# A minibinder against a Paenibacillus HTH LytTR-type domain-containing protein

The target was an HTH LytTR-type domain-containing protein from Paenibacillus.

Target sequence: MELLGVRVENGKPVGDFDTFSIDDLYFAEAFRPKANHILPLFHTRKGTFTVLTTLDEHYEAFKKYECIKLLDSSVFANIENIEYAKQDGRGAIVYFKDYPKPVYVSRDKKKYIRHLMTKSLL

Starting binder: RKVFEYRIQLEGREVTLLVSEVIVDHVDRKLARLSRKYGISVEPSEAARSKARADAELAEAVADELFDAMDRRLQAIRDAQ

Predicted starting complex, target first:
Amino acid sequence: MELLGVRVENGKPVGDFDTFSIDDLYFAEAFRPKANHILPLFHTRKGTFTVLTTLDEHYEAFKKYECIKLLDSSVFANIENIEYAKQDGRGAIVYFKDYPKPVYVSRDKKKYIRHLMTKSLL
Amino acid sequence: RKVFEYRIQLEGREVTLLVSEVIVDHVDRKLARLSRKYGISVEPSEAARSKARADAELAEAVADELFDAMDRRLQAIRDAQ
Repeated sequence: MELLGVRVENGKPVGDFDTFSIDDLYFAEAFRPKANHILPLFHTRKGTFTVLTTLDEHYEAFKKYECIKLLDSSVFANIENIEYAKQDGRGAIVYFKDYPKPVYVSRDKKKYIRHLMTKSLL
Repeated sequence: RKVFEYRIQLEGREVTLLVSEVIVDHVDRKLARLSRKYGISVEPSEAARSKARADAELAEAVADELFDAMDRRLQAIRDAQ
């Protein structure tokens, strides 16, 4: 599935678009461009994109894919693109293959990335 | 609320756009214009149901950004022929 997205640079939609697949996805998070206005921000190998409908609506459409997991109340990720995870308080932090931004994983979602947890501090 | 999957034939490939029912009329008008101008095909279908609330004003603004960018790219391709 190839998705259409509006490119985002420096926190703003820029007048450009591209397509990305689920395989390109690192994670999607809630993005608040204005007060009381929330849209998804998709972090992908091809850049960052916003879309026309909510994070919840995208998650509902994509949760059928085994690699798509909700890691926090406002973040879902393609767990196949996670390199490793580290304990962080009661939750965890995940780090993606070839992407600098990590994501927090809430306590009750650690089950989805248990196989990626390191046993020692790195 | 219903969420629709719009399959769009663009530059020789199929791309997907998810559209909340709250902005379907807006999106349909914009895509109809692009379809008339450039001959692109669009096939909507119901993809999911959600209780989430879409912000129609913000979603329509992002849709306008998208479709204006598509218009610019398709026009540039036409002008280069």

Every structure here was computed, and every verdict on binding is a prediction from a modelled interface rather than a measurement.

## The strands and the loop before helix 2

The first mutant, Ala52→Ser in the binder's loop before helix 2, was predicted to leave binding about the same. Alanine had rested against target Asp56. Serine kept that contact and used its hydroxyl to hydrogen-bond with target Thr54. Such a bond may only repay the cost of taking both groups away from water. The starting design remained the incumbent, the best design so far and the parent of the next mutant.

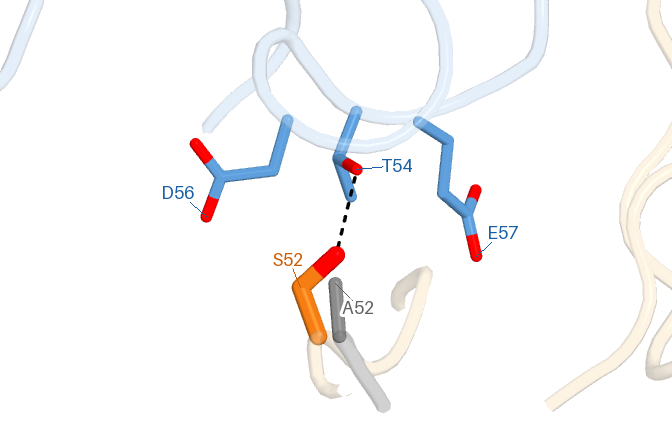
Ala52→Ser with target Thr54, Asp56 and Glu57, showing the old side chain in gray, the new one in orange and target residues in blue. Only one of the repeated predictions is pictured each time, with dashes for its possible hydrogen bonds; the text goes by what most predictions agree on, which may be fewer bonds.

Val15→Ala, in strand 2, made no real difference to the modelled interaction and was not kept. Valine had touched target Leu4 and Thr19, whereas the smaller alanine reached only Leu4. Its contact with Thr19 therefore seemed dispensable.

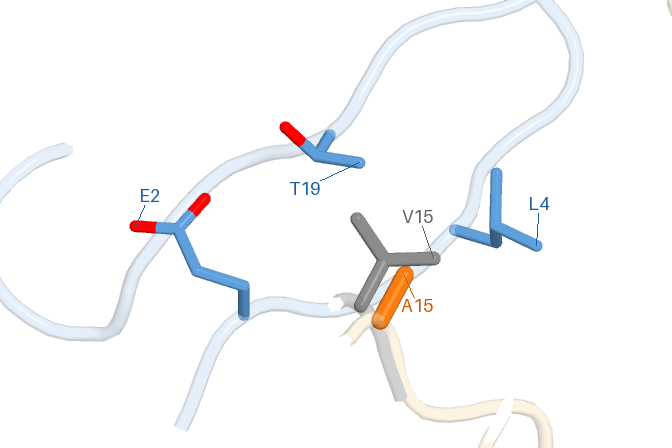
Val15→Ala beside target Glu2, Leu4 and Thr19.

The calculation was indifferent to Arg13→Lys on the same strand, so arginine stayed. Both side chains lay against target Thr19 and hydrogen-bonded to it. Lysine also brought its positive charge near target Lys46, but any repulsion was apparently too small to matter.

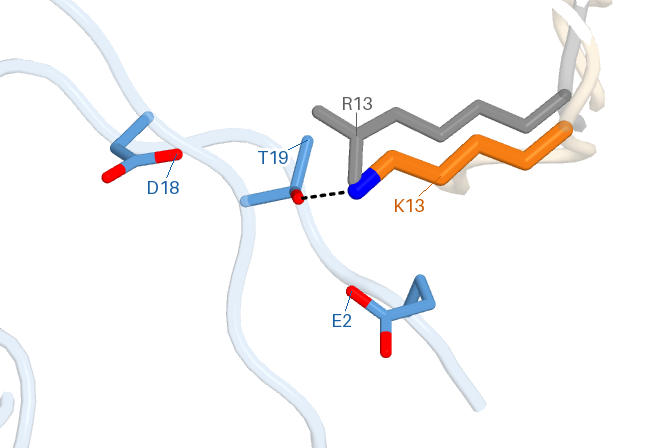
Arg13→Lys with target Glu2, Asp18 and Thr19.

Pro44→Arg, in strand 3, was predicted to improve binding, and this mutant became the incumbent. Neither residue had a consistent contact with the target. Elsewhere, binder Ser50 gained a hydrogen bond to target Glu57, while binder Ile23 left target Leu52. Proline restricts the backbone and lacks an amide hydrogen, so removing it may have let the strand settle differently, but direct contacts did not explain the gain.

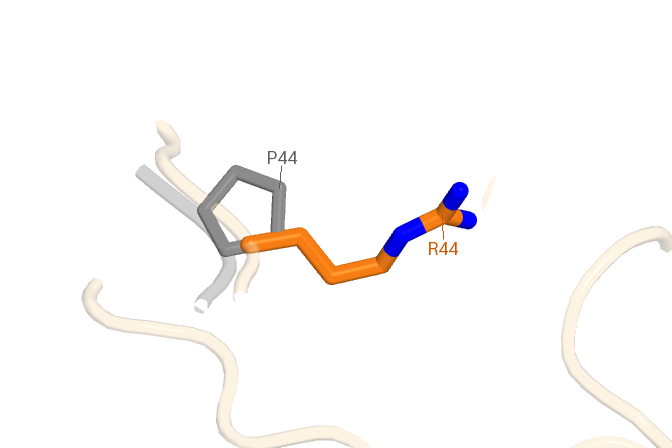
Pro44→Arg, with no target residue near enough to draw.

With Leu18→Phe in strand 2, the modelled interaction held steady, and leucine was retained. In the incumbent it leaned on target His58. The larger ring kept that contact and also reached target Met1, Leu3 and Ala61. There was evidently room for an aromatic group, although touching more of the target brought no predicted benefit.

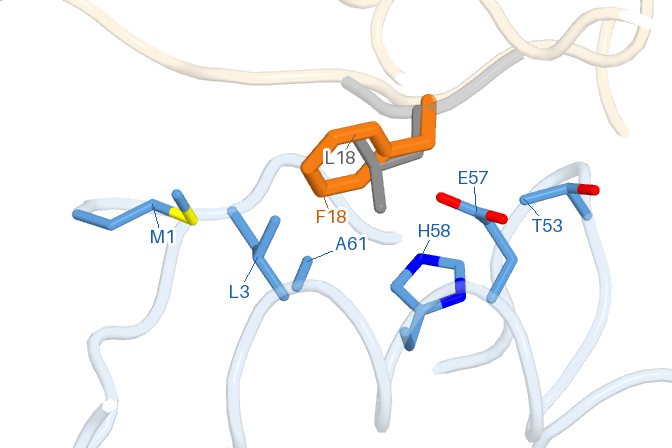
Leu18→Phe among target Met1, Leu3, Thr53, Glu57, His58 and Ala61.

## Helix 2 and the surrounding rim

Val62→Gly, in helix 2, was disfavored by the calculation and dropped. Valine had nestled among target Val6, Leu39, Thr50 and Leu52, a largely nonpolar patch, while glycine only grazed Leu52. Binder Ala48 and Ala52 picked up contacts, but the hydrogen bonds from binder Ser50 and Asp55 to the target disappeared. Removing the side chain probably left a hydrophobic gap, and glycine may also have loosened the helix.

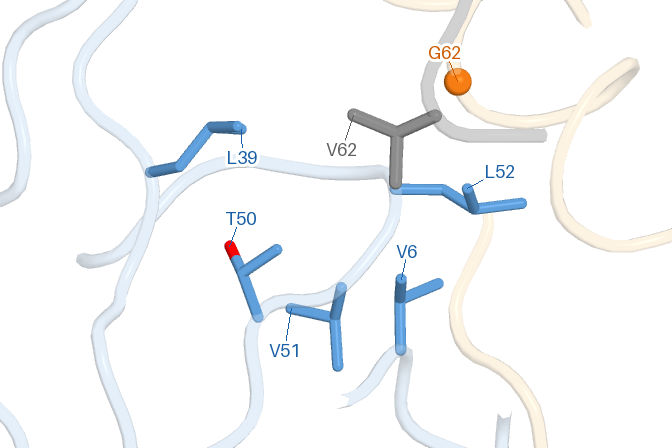
Val62→Gly facing target Val6, Leu39, Thr50, Val51 and Leu52.

Predicted binding was essentially unchanged by Val3→Phe in strand 1, which was not adopted. Valine had touched target Glu57, and the ring extended to Glu60 as well, though acidic side chains offer a phenyl group little hydrophobic surface. Binder Leu66 gained contact with target Leu4, while binder Ser50 lost its hydrogen bond to target Glu57. These shifts may have cancelled out.

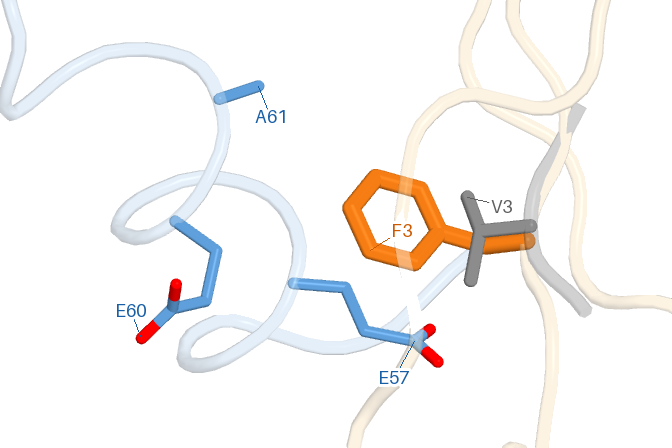
Val3→Phe near target Glu57, Glu60 and Ala61.

The modelled interaction got weaker with Asp55→Glu, in the loop before helix 2, so aspartate stayed. It had both touched target His37 and hydrogen-bonded to it, whereas glutamate kept the contact without the bond. Since the charge was the same, the likely problem was geometry, with the extra methylene carrying the carboxylate out of position.

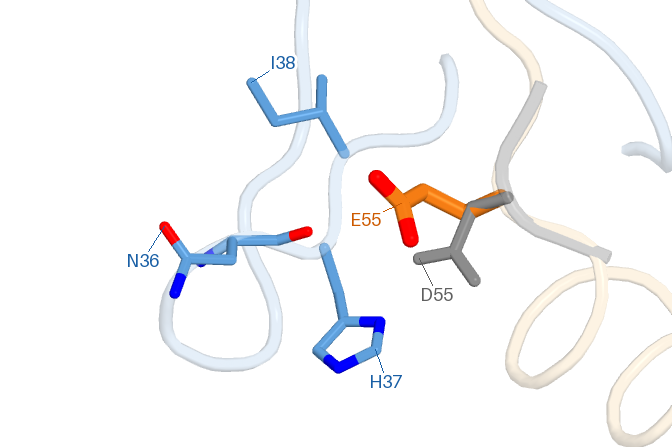
Asp55→Glu beside target Asn36, His37 and Ile38.

Arg13→Gln, back in strand 2, was neither favored nor disfavored and was set aside. In the incumbent, arginine formed a salt bridge with target Glu2 as well as its hydrogen bond to target Thr19. Glutamine gave up both, instead lying against Glu2 and hydrogen-bonding to it. Taken with the lysine mutant, this suggested that several long polar side chains could serve here.

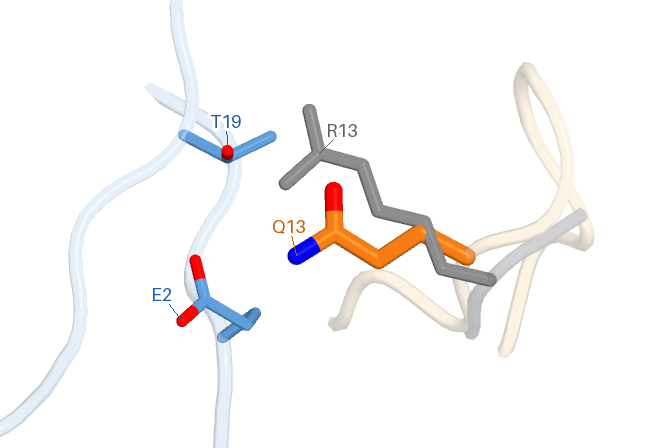
Arg13→Gln with target Glu2 and Thr19.

The same replacement in helix 2, Arg73→Gln, was predicted to impair binding and was discarded. Arginine had made a salt bridge with target Asp16, hydrogen-bonded to the backbone of target Phe17 and rested against that residue. Glutamine preserved only the packing, and binder Ser50 also lost its bond to target Glu57. Unlike position 13, this site appeared to need arginine's charge and reach.

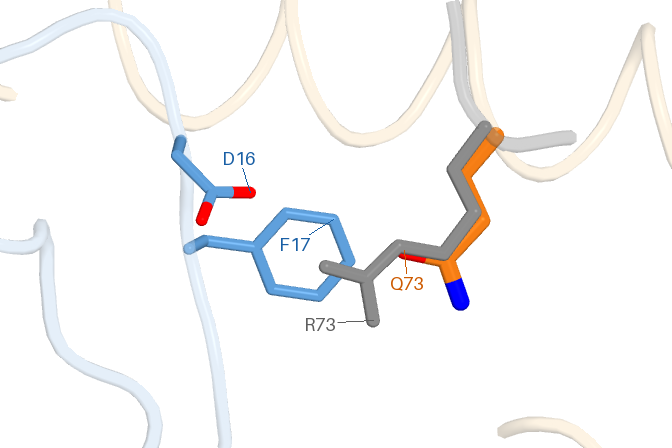
Arg73→Gln next to target Asp16 and Phe17.

Reversing a charge in strand 2 with Glu14→Lys left the modelled interaction much as it was, and the incumbent stood. Both residues only skimmed target Glu2, presumably too loosely for the opposite charges to form a useful pair.

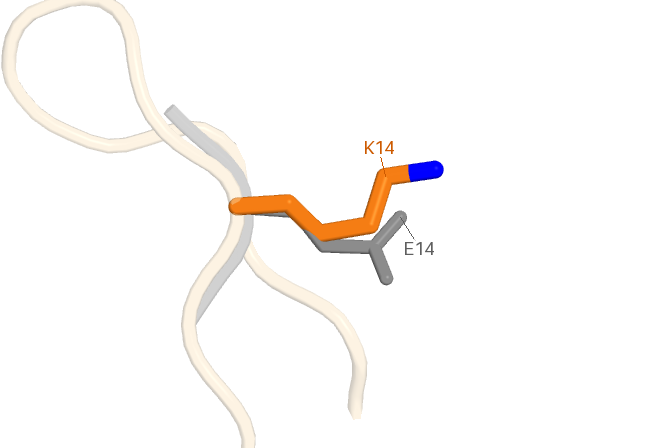
Glu14→Lys, with no target residue within drawing range.

## Around target Leu52, Glu57 and the N-terminal strand

Val27→Tyr, in helix 1, was predicted to impair binding severely and was rejected. Valine had hardly reached target Leu52, while tyrosine pressed against it. Binder Leu17, Leu66 and Ala69 also gained contacts, and binder Ser50 lost its bond to target Glu57. These changes did not explain so large a drop. One possibility is that the bulky ring strained the binder's own packing.

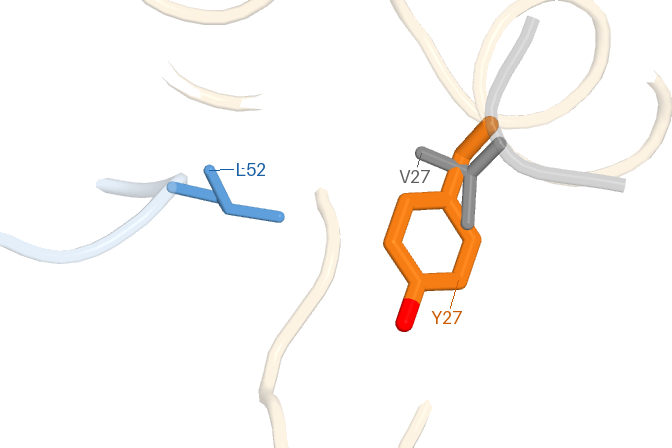
Val27→Tyr beside target Leu52.

The calculation showed no preference for Ala59→Gln in helix 2, and alanine stayed. Glutamine turned a marginal contact with target Leu52 into a fuller one, but made no hydrogen bond to the target. Meanwhile binder Val62 lost touch with target Val6, which may have offset any benefit.

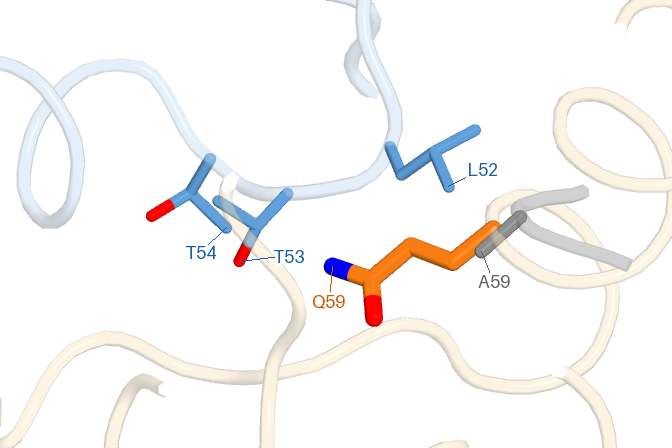
Ala59→Gln with target Leu52, Thr53 and Thr54.

Ser50→Asn, in strand 3, made the modelled interaction weaker and was not carried forward. Asparagine still lay against target Glu57 but lacked serine's hydrogen bond, and a new contact between binder Ala69 and target Phe17 did not compensate. Val3→Phe had lost the same bond without penalty, so a poor fit of the larger amide may also have contributed.

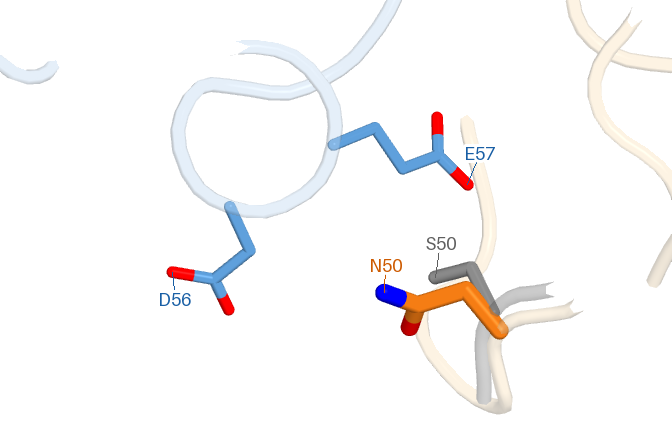
Ser50→Asn near target Asp56 and Glu57.

Thr16→Leu, in strand 2, had no clear effect on predicted binding and was passed over. Leucine kept the contact with target Met1 and lost the one with Leu3. Elsewhere, the binder's own Glu57 reached target His37, and binder Leu66 reached target Leu4. The main-chain hydrogen bonds from position 16 to target Glu2 and Leu4 survived, suggesting that strand pairing mattered more here than the side chain.

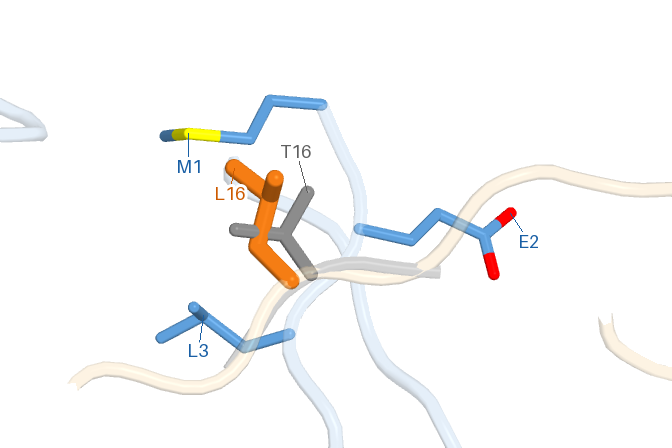
Thr16→Leu alongside target Met1, Glu2 and Leu3.

The modelled interaction got neither stronger nor weaker with Glu14→Asp, so glutamate remained. Like glutamate and lysine before it, aspartate made only glancing contact with target Glu2. Neither length nor charge seemed important at this strand 2 position.

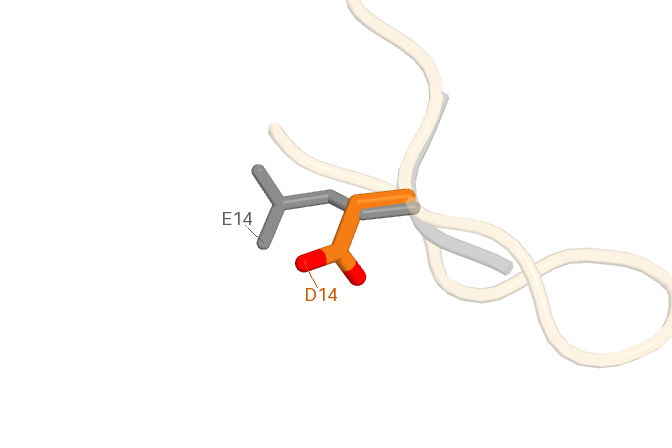
Glu14→Asp, with no target residue close enough to show.

Ala59→Tyr, in helix 2, was favored by the calculation and joined Arg44 in a new incumbent. Where alanine had just brushed target Leu52, tyrosine lay against target Leu39, Pro40, Leu52, Thr53 and Thr54, and hydrogen-bonded to the backbone of Ile38 and Thr53. A broad, rigid ring with a polar tip probably suited this mix of nonpolar side chains and available backbone better than flexible glutamine had.

The surroundings shifted too. Binder Leu17 met target Leu4, binder Val19 met target Leu52, and binder Ser20 formed a main-chain hydrogen bond with that same Leu52. Binder Ser50 lost its bond to target Glu57, and binder Asp55 left target His37 altogether, so neither interaction was indispensable in this arrangement.

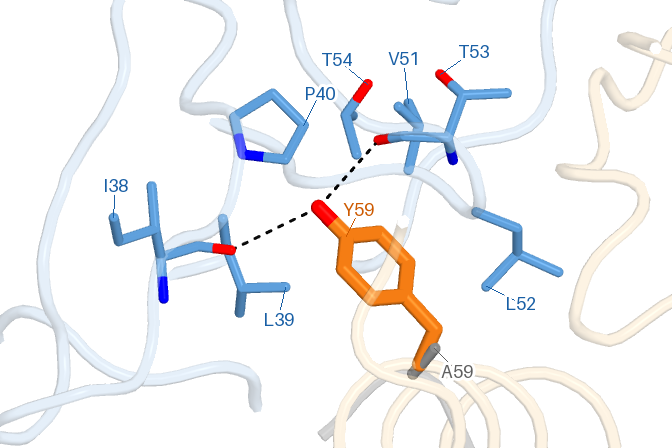
Ala59→Tyr among target Ile38, Leu39, Pro40, Val51, Leu52, Thr53 and Thr54.

## Strand 2 and the loop that follows it

With Leu18→Lys, the modelled interaction got far weaker, and leucine was kept. In the new incumbent it sat against target His58 and Phe62, while lysine touched His58 and Ala61 and lost Phe62. Binder Ser50 and Asp55 regained their hydrogen bonds, but binder Ser20 lost one to target Glu57, and binder Thr16 and Ala48 lost some packing. Since phenylalanine had been tolerated in the earlier background, the likeliest cause was the cost of putting a charge in a sheltered, hydrophobic site.

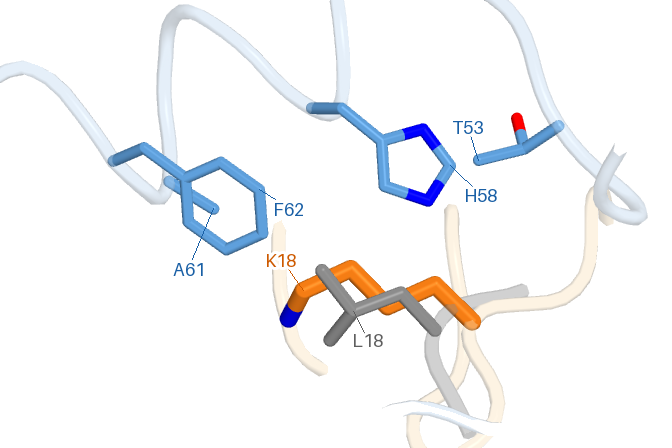
Leu18→Lys with target Thr53, His58, Ala61 and Phe62.

Val22→Ser, in the loop after strand 2, was predicted to bind about as well as the incumbent and did not replace it. Neither side chain made lasting contact with the target. Binder Tyr59 lost its hydrogen bond to the backbone of target Thr53, which suggested that the tyrosine's benefit did not hinge on that bond.

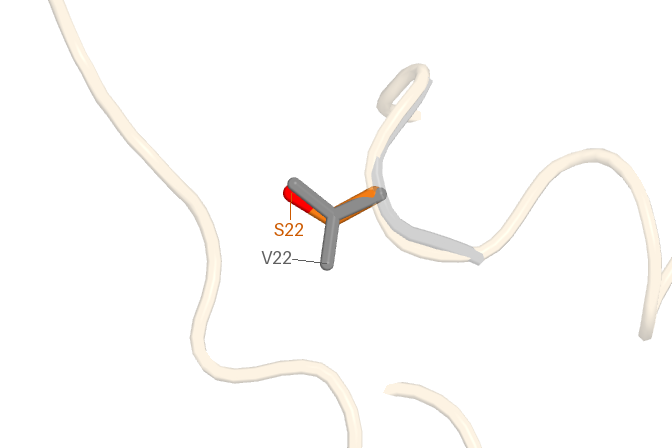
Val22→Ser, with no target residue near enough to appear.

## What this target wants from a binder

The best design overall carried Pro44→Arg and Ala59→Tyr. It was predicted to bind far better than the starting design, and its interface was modelled with confidence.

Final binder: RKVFEYRIQLEGREVTLLVSEVIVDHVDRKLARLSRKYGISVERSEAARSKARADAELYEAVADELFDAMDRRLQAIRDAQ

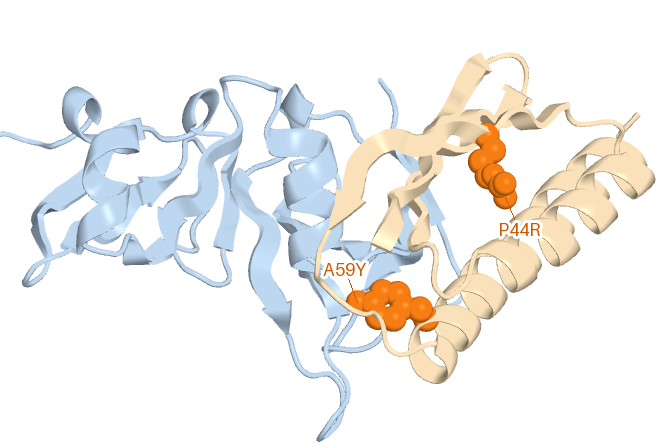
The final complex, with the target in pale blue, the binder in pale orange and the replaced side chains, Arg44 and Tyr59, as orange spheres.

Along binder helix 2, the predictions favored tyrosine at 59, where it could pack around target Leu39, Pro40 and Leu52 while bonding to the target's backbone. They also favored a nonpolar side chain such as valine at 62, against target Val6, Leu39 and Leu52, and arginine at 73, engaging target Asp16 and Phe17. Binder Leu66 and Met70 helped cover target Phe17, although neither was varied.

Binder strand 2 made main-chain bonds to the target through positions 16 and 20, and the calculation preferred a hydrophobic residue at 18, next to target His58 and Phe62. In strand 3, arginine was favored over proline at 44, apparently for an indirect reason. The short polar side chains of binder Ser50 and Asp55 were preferred to longer ones, at least before Tyr59 was introduced. Binder positions 3, 13, 14, 15, 16, 22 and 52 tolerated the replacements tried without predicted gain.

The predictions argued most strongly against lysine at binder position 18 and a bulky tyrosine at 27, and also against glycine at 62 and glutamine at 73. Extra contacts alone were a poor guide: the added bulk that the calculation favored combined nonpolar packing with hydrogen bonds to the target's backbone.